The target was a phosphotyrosine protein phosphatase I domain-containing protein from Frigoribacterium.

Target sequence: MTIPPLVMVCTGNICRSPLAAALVRSATSAAVESFGTSALVGEPPPRPTLKAAESLGLDLSAHRARQLTADVVGRAPLVLALAREHRRAVVSLVPRANRTTFTLREFARLSRLVDPHETARAIASTPDPAERLDRVVALAAAHRGSGVLVTPDEDDVVDPFGLGADVYAKSTAQIVDATNDVLAYLGRALRA

Starting binder sequence: DWREYFYRKLKHLDEEMVEEFVYYMLRAFPSKEEIIEFLFDAFKDGDLSKEMLERLLEVVRSR

Predicted complex (target, then binder):
């Protein structure tokens, strides 16, 4: 019946992870939450983040930053970190989560490497949405390290905090592009 | 940890983001006095222009 929440992670939980979580949440029936590795607990997103969400038809005005905990990580079927440093922080907190923790852009890239017939077979092999999700995540994870070496610039969503409109636009575009790939890959598995 | 994060962002701070930057500094630092000291240290290290220092101090002191 219920899949535990998918989890998005960045540093402060005010600019990047709330937007990524809202995008995925808007397109699926699955619960999606976001947290910070060093959250500005209780604080809202800055105005440029609220405007970016609004331009995408999303409302982040009720979002308040929350601190990432080991419990949250341990229960999440998938953790998508906005940068390599956040992925490292998650795995340091819960080492066994390594199998289900990726950067957002890494997971988007890995998902494109999976043979669509394998994805379809994994989804068809079980009626349980939680098992479907686990299997398609494992298919993507199997491609980790098998592709062309990438730099942090290809894994990281740029941190726009304190920076100008062009950096906010780049950060937003990176999130939109990666979440579109994630949704294209996970979409049927996330259907109840 | 907060000091290092804010220091890295301060070097490239956009003038239009000063009020929001100060808002979050006031939440993260123990006191205004520590923020003021932090800003002067960055200025003395050459990582903050005089104009930006004055702008930041104006906002910190007004809050």
């Amino acid at each position: 019946m219920t899949i535990p929440p998918l989890v998005m992670v960045c540093t402060g939980n005010i600019c990047r992870s709330p937007l990524a979580a809202a995008l995925v949440r808007s397109a699926t029936s699955a619960a999606v939450e976001s947290f910070g590795t060093s959250a500005l607990v209780g604080e809202p997103p800055p105005r440029p983040t609220l405007k970016a969400a609004e331009s995408l038809g999303l409302d982040l005005s009720a979002h308040r930053a929350r601190q990432l905990t080991a419990d949250v990580v341990g229960r999440a079927p998938l953790v998508l970190a906005l940068a390599r440093e956040h992925r490292r922080a998650v795995v340091s907190l819960v080492p066994r989560a390594n199998r289900t923790t990726f950067t957002l852009r890494e997971f988007a890239r890995l998902s494109r490497l999976v043979d669509p017939h394998e994805t379809a077979r994994a989804i068809a092999s079980t009626p349980d949405p939680a098992e479907r999700l686990d299997r398609v995540v494992a298919l993507a994870a199997a491609h980790r390290g098998s592709g062309v070496l990438v730099t942090p610039d290809e894994d990281d969503v740029v941190d726009p905090f304190g920076l100008g409109a062009d950096v906010y636009a780049k950060s937003t575009a990176q999130i939109v592009d990666a979440t579109n790939d994630v949704l294209a890959y996970l979409g049927r598995a996330l259907r109840a | 940890d907060w000091r290092e994060y804010f220091y890295r962002k301060l070097k490239h701070l956009d003038e239009e983001m000063v009020e929001e930057f100060v808002y979050y500094m006031l939440r993260a630092f123990p006191s205004k006095e520590e923020i003021i000291e932090f800003l002067f240290d960055a200025f003395k290290d050459g990582d903050l222009s005089k104009e930006m220092l004055e702008r930041l101090l104006e906002v910190v002191r007004s809050r």

All structures and changes in binding reported here were predicted by computation, not measured.

The binder carrying L13K+D14Y+F21Y was predicted to bind far less well than the parent, the best design so far. No reliable pose emerged. In the parent, loop residues L13 and D14 lay against the target's G162–G164 stretch, and F21 in helix 2 packed against target F161. Added charge, bulk or polarity could each have disturbed this fit.

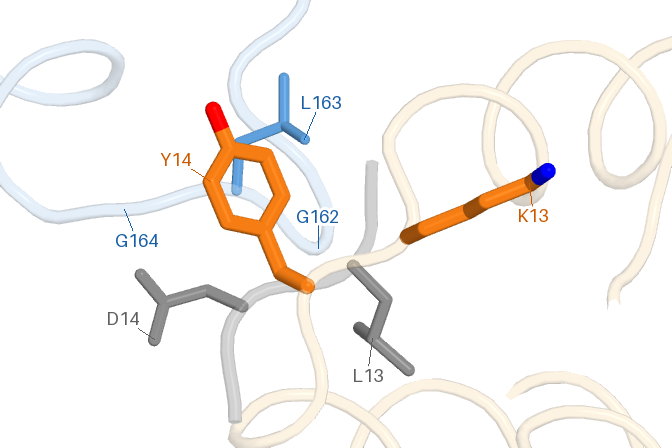
Binder swaps D14Y and L13K beside target G162, L163 and G164, with old side chains gray, new ones orange and target residues blue. The close-ups each come from a single predicted structure, whose polar contacts are dashed; only those that persist from model to model count as bonds in the text.

When Y5L+Y23W+A28G was modeled, the complex was greatly destabilized and its pose became uncertain. Binder Y5 in helix 1 had packed against target F161 and hydrogen-bonded to target D159, a bond leucine's side chain cannot make. In helix 2, Y23W replaced a hydrogen-bond partner of target E43, while glycine at position 28 may have loosened the helix.

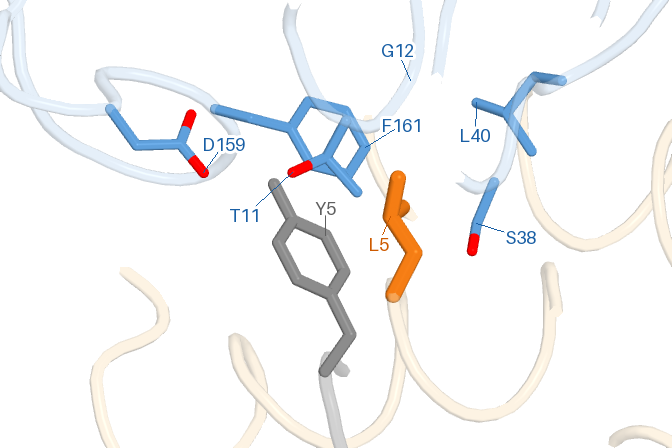
Binder Y5L with target G12, L40, D159 and F161.

F21Q in helix 2 sharply weakened predicted binding. Glutamine still touched target F161, but binder K9 lost its packing on that ring and its hydrogen bonds to the backbone of target D159 and F161. This single swap suggested that the nonpolar ring of F21 both covered F161 and kept neighboring contacts aligned.

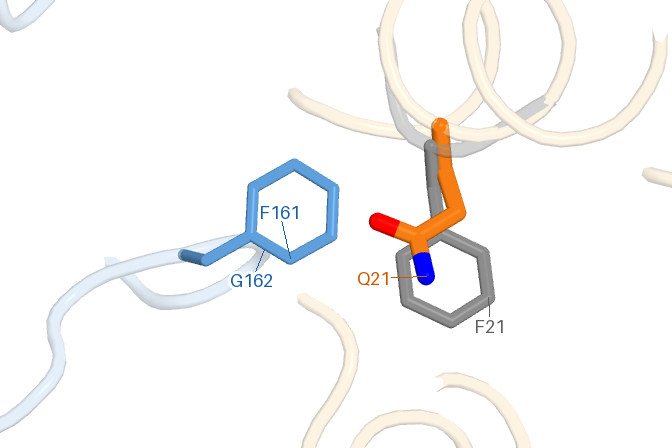
Binder F21Q with target F161 and G162.

The mutant with W2P+R27K+R63S roughly matched the parent in predicted binding. Proline gave up the contacts that W2, in helix 1, had made with target S38, A39 and L40. K27 in helix 2 still touched target E43 but lost the salt bridge, and position 63 had no steady contact either way. A new salt bridge between binder R8 and target E85 may have offset these losses.

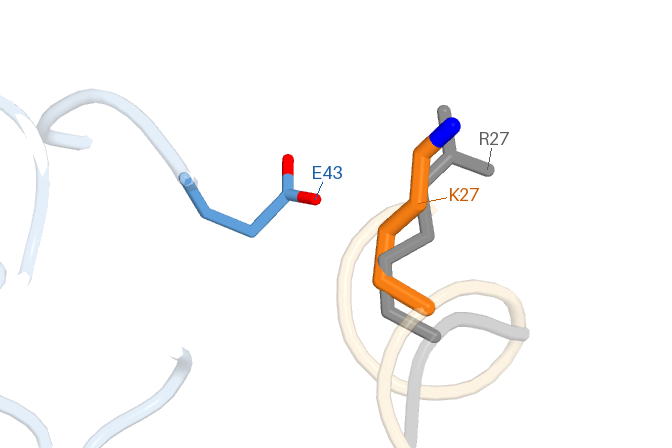
Binder R27K with target E43.

Modeling E20Y+R27P severely destabilized the complex, leaving no dependable pose. Both swaps fell in helix 2, where E20 had rested against target R47 and R27 had paired with target E43. Tyrosine removed a complementary charge, and proline, which lacks a backbone NH, probably also distorted the helix.

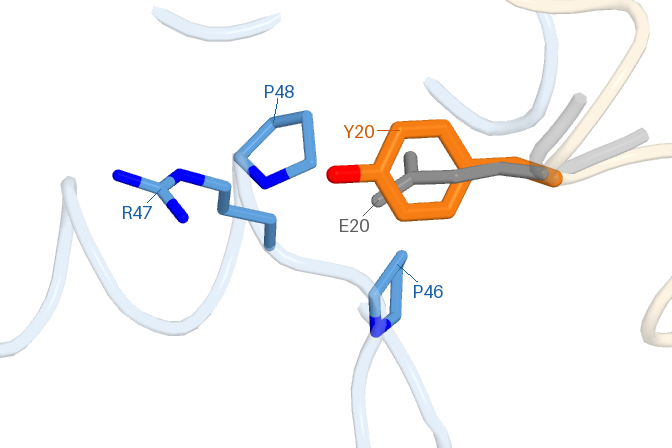
Binder E20Y with target P46, R47 and P48.

Y5L+L13H in the binder greatly reduced predicted binding, and the mutant could not be placed reliably. Leucine again removed the ring and hydroxyl that had engaged target F161 and D159, while histidine put a polar ring where loop residue L13 had met target G162. The recurrence pointed toward Y5, although Y5L was never tested alone.

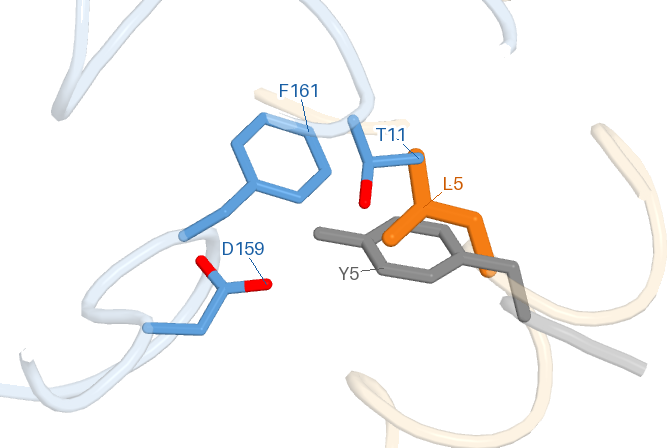
Binder Y5L with target T11, D159 and F161.

The binder bearing W2V+Y24W fell far short of the parent in predicted binding and had no well-defined pose. Y24 in helix 2 had fitted among target I14, L40, E43, P46 and F161 and hydrogen-bonded to the backbone of target P44. Because an earlier mutant had tolerated losing W2, the likelier cause was a tryptophan too large for this site and lacking the hydroxyl.

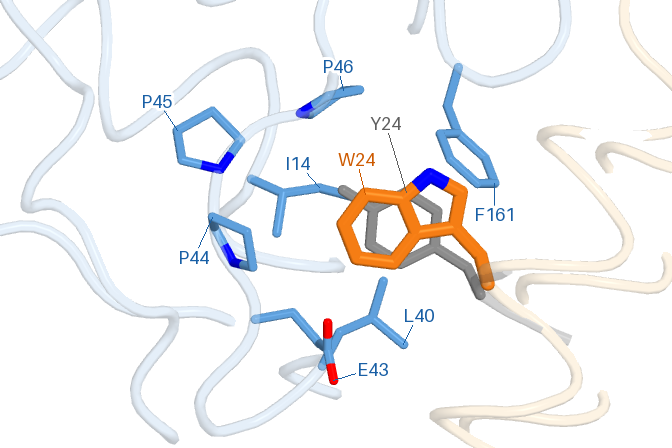
Binder Y24W with target I14, L40, E43, P44–P46 and F161.

When K9N was modeled in helix 1, the complex was stabilized, and this mutant became the parent. Asparagine kept the hydrogen bonds to the backbone of target D159 and F161, lost the D159 salt bridge and packed against target L163 instead of F161. Binder Y5 gained contact with target G12 and L40 but lost its bond to D159, and binder R8 came close to the like-charged target R16. These mixed changes did not clearly explain the gain, but showed that the salt bridge was dispensable here.

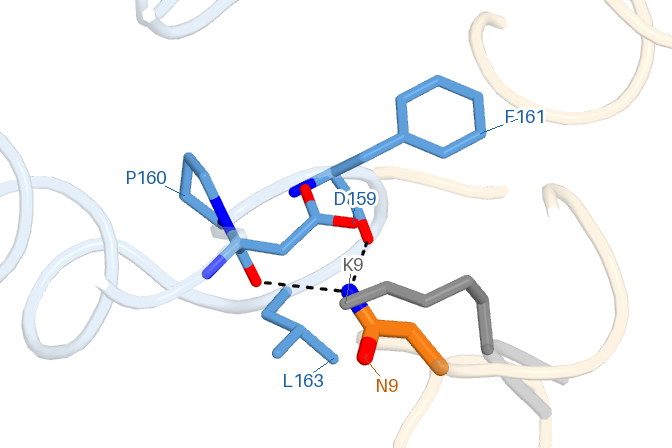
Binder K9N with target D159, P160, F161 and L163.

N9S+F21E+R27E weakened predicted binding drastically, and no credible pose remained. Serine was probably too short to keep the backbone hydrogen bonds of N9. One glutamate replaced the ring covering target F161 and G162, and the other put a negative charge where R27 had paired with target E43. Any of these could have contributed.

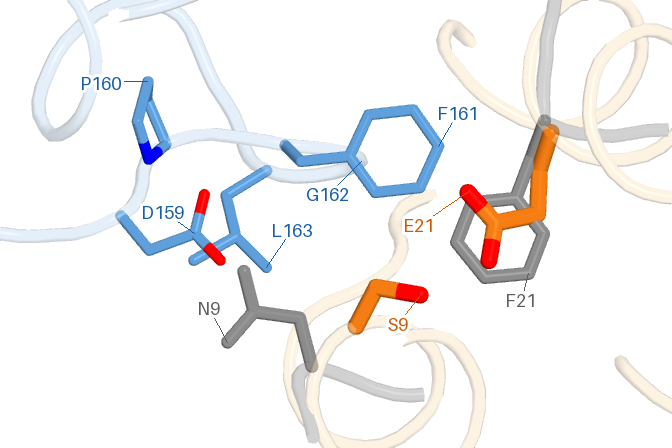
Binder N9S and F21E, laid onto the parent's pose, with target D159–L163.

The mutant carrying Y5R+Y23M was predicted to underperform the parent by a wide margin. R5 formed a salt bridge with target D159 and still touched target T11 and F161, but lost the tyrosine's packing on target G12 and L40 and approached the positive target R16. M23 lost the hydrogen bond and packing that Y23 had made with target E43. Repulsion and lost packing plausibly outweighed the new salt bridge.

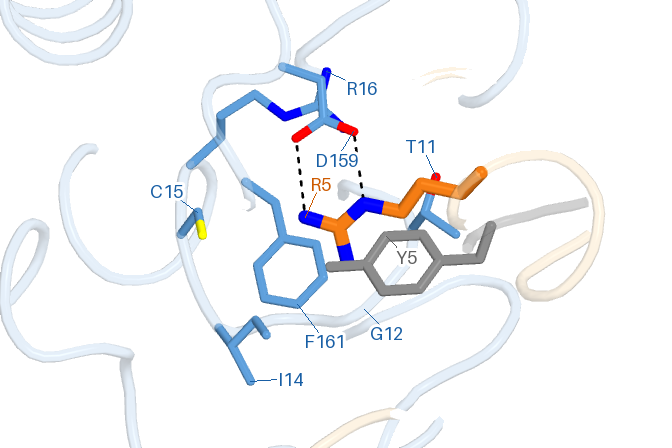
Binder Y5R with target G12, R16, D159 and F161.

With N9K+H12N+A28M modeled, the complex was strongly stabilized, and all three swaps were carried forward. K9 regained its salt bridge with target D159 and its packing on target F161, while binder Y5 again hydrogen-bonded to D159. N12 in helix 1, like the histidine, only grazed target G162 and L163. In helix 2, M28 packed against target L40, which alanine had scarcely reached. Since K9 merely restored the starting residue, this added hydrophobic contact was a plausible source of the gain, though it was not isolated.

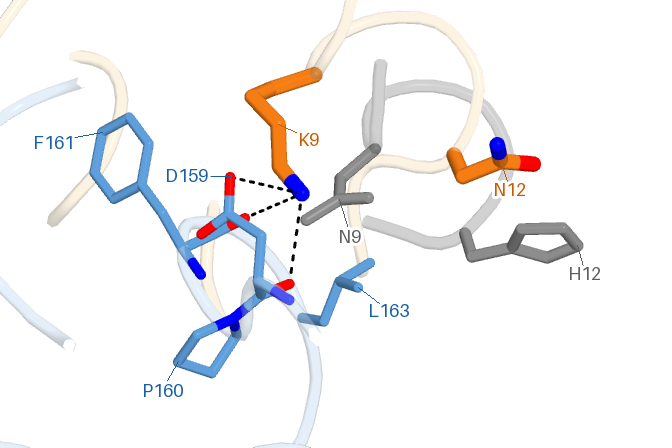
Binder N9K and H12N with target D159, P160, F161 and L163.

R8M+N12A+L13A in the binder substantially weakened predicted binding. Methionine at position 8 in helix 1 lost the salt bridge to target E85, and A13 only brushed target G162, where leucine had packed. Position 12 remained marginal. Binder K9 also lost its hydrogen bond to the backbone of target F161, and new packing by binder Y5, F21 and Y23 apparently did not compensate.

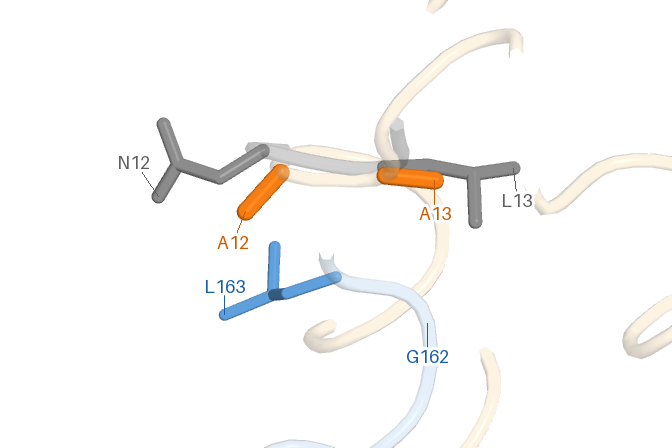
Binder L13A and N12A with target G162 and L163.

The binder with K9L+N12V+M17N was predicted to bind much more poorly than the parent and found no settled pose. Leucine could not supply the side-chain hydrogen bonds that both lysine and asparagine had made to the backbone of target D159 and F161. Valine is also a poor helix former, and N17 in helix 2 brought a polar amide to where methionine had packed against target G162 and L163.

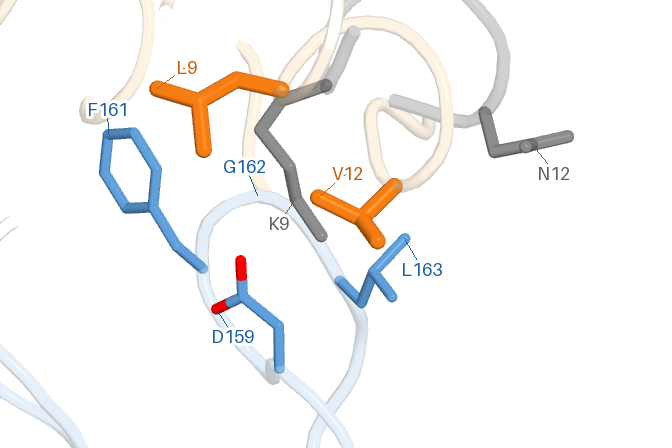
Binder K9L and N12V, laid onto the parent's pose, with target D159, F161, G162 and L163.

When N12E+M17A was modeled, the complex was stabilized, giving a new parent. E12 packed against target L163, which asparagine had hardly touched, and A17 kept contact with target G162 and L163 despite its small size. Binder E16 newly packed on target G164 and hydrogen-bonded to the backbone of target A165. Trimming position 17 may have let the start of helix 2 sit closer, but the two swaps were not tested separately.

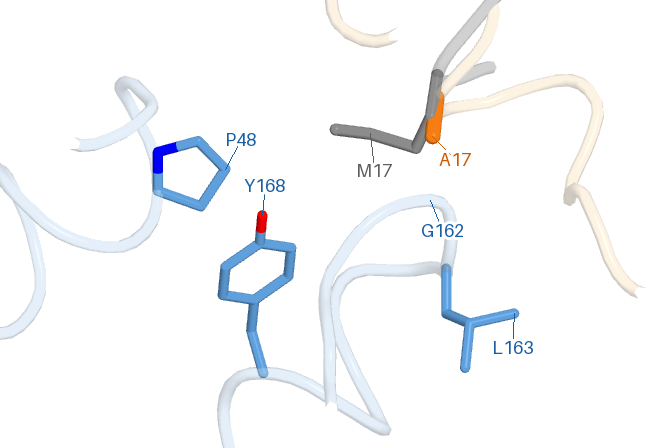
Binder M17A with target P48, G162, L163 and Y168.

E12R+Y23E left predicted binding essentially as it was, and the parent was retained. R12 made only glancing contact with target G162 and L163. Y23 had by then become marginal near target E43 and P44, and E23 was similarly marginal near target R47, while binder M28 gained contact with E43. Both swapped positions appeared peripheral enough to accept very different side chains.

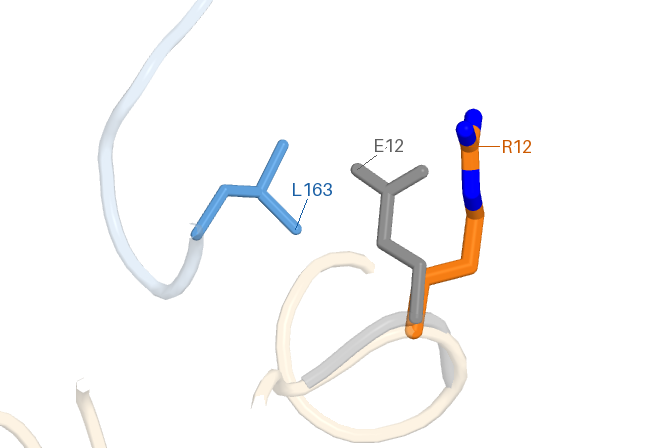
Binder E12R with target L163.

The mutant bearing Y5R+L13I+A17S was predicted to be far inferior to the parent, with no trustworthy pose. It replaced the tyrosine that had packed on target T11, G12 and F161 and hydrogen-bonded to target D159, probably bringing a positive charge near target R16 again. Branched isoleucine and polar serine may also have fitted poorly against target G162.

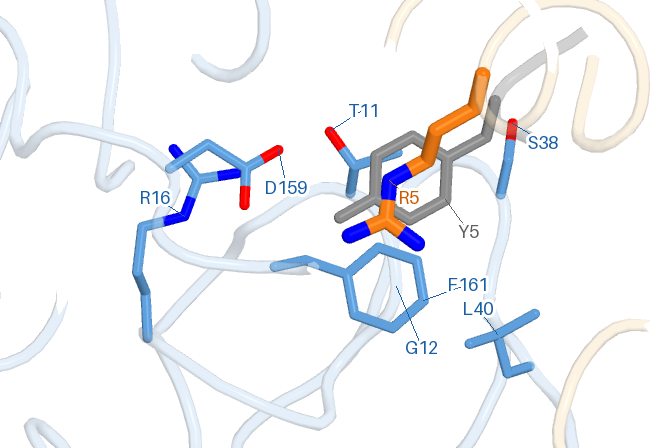
Binder Y5R with target T11, G12, R16, D159 and F161.

The best design was the N12E+M17A mutant, which differed from the start by H12E+M17A+A28M. It had a confidently modeled interface and far stronger predicted binding than the starting binder.

Final binder sequence: DWREYFYRKLKELDEEAVEEFVYYMLRMFPSKEEIIEFLFDAFKDGDLSKEMLERLLEVVRSR

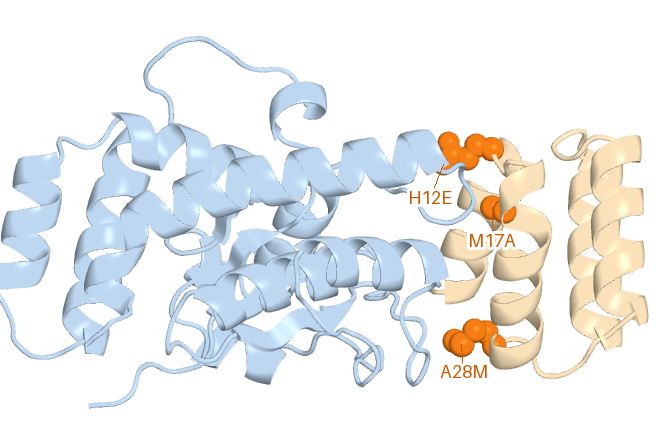
The whole final complex, with the target pale blue, the binder pale orange and side chains that differ from the start as orange spheres.

Overall, the predictions favored an aromatic cluster of binder Y5, F6, F21 and Y24 around target F161, with Y5 hydrogen-bonding to target D159 and Y24 to the backbone of target P44 and P45. Position 9 was best served by lysine or asparagine, donating hydrogen bonds to the backbone of target D159 and F161. Along target G162–A165, the favored binder had leucine at 13, a backbone hydrogen bond from D14 and a small nonpolar residue at 17, with E16 reaching A165. Methionine at 28 covered target L40, and R8 and R27 paired with target E85 and E43, although one mutant tolerated lysine at 27. Binder positions 2, 12, 23 and 63 appeared more permissive.

The clearest change to avoid was a polar replacement for F21, the only large predicted loss traced to a single swap. Evidence from combined swaps also argued against leucine or arginine at 5, serine or leucine at 9, replacement of L13, polar residues at 17, tryptophan at 24, and proline or glutamate at 27.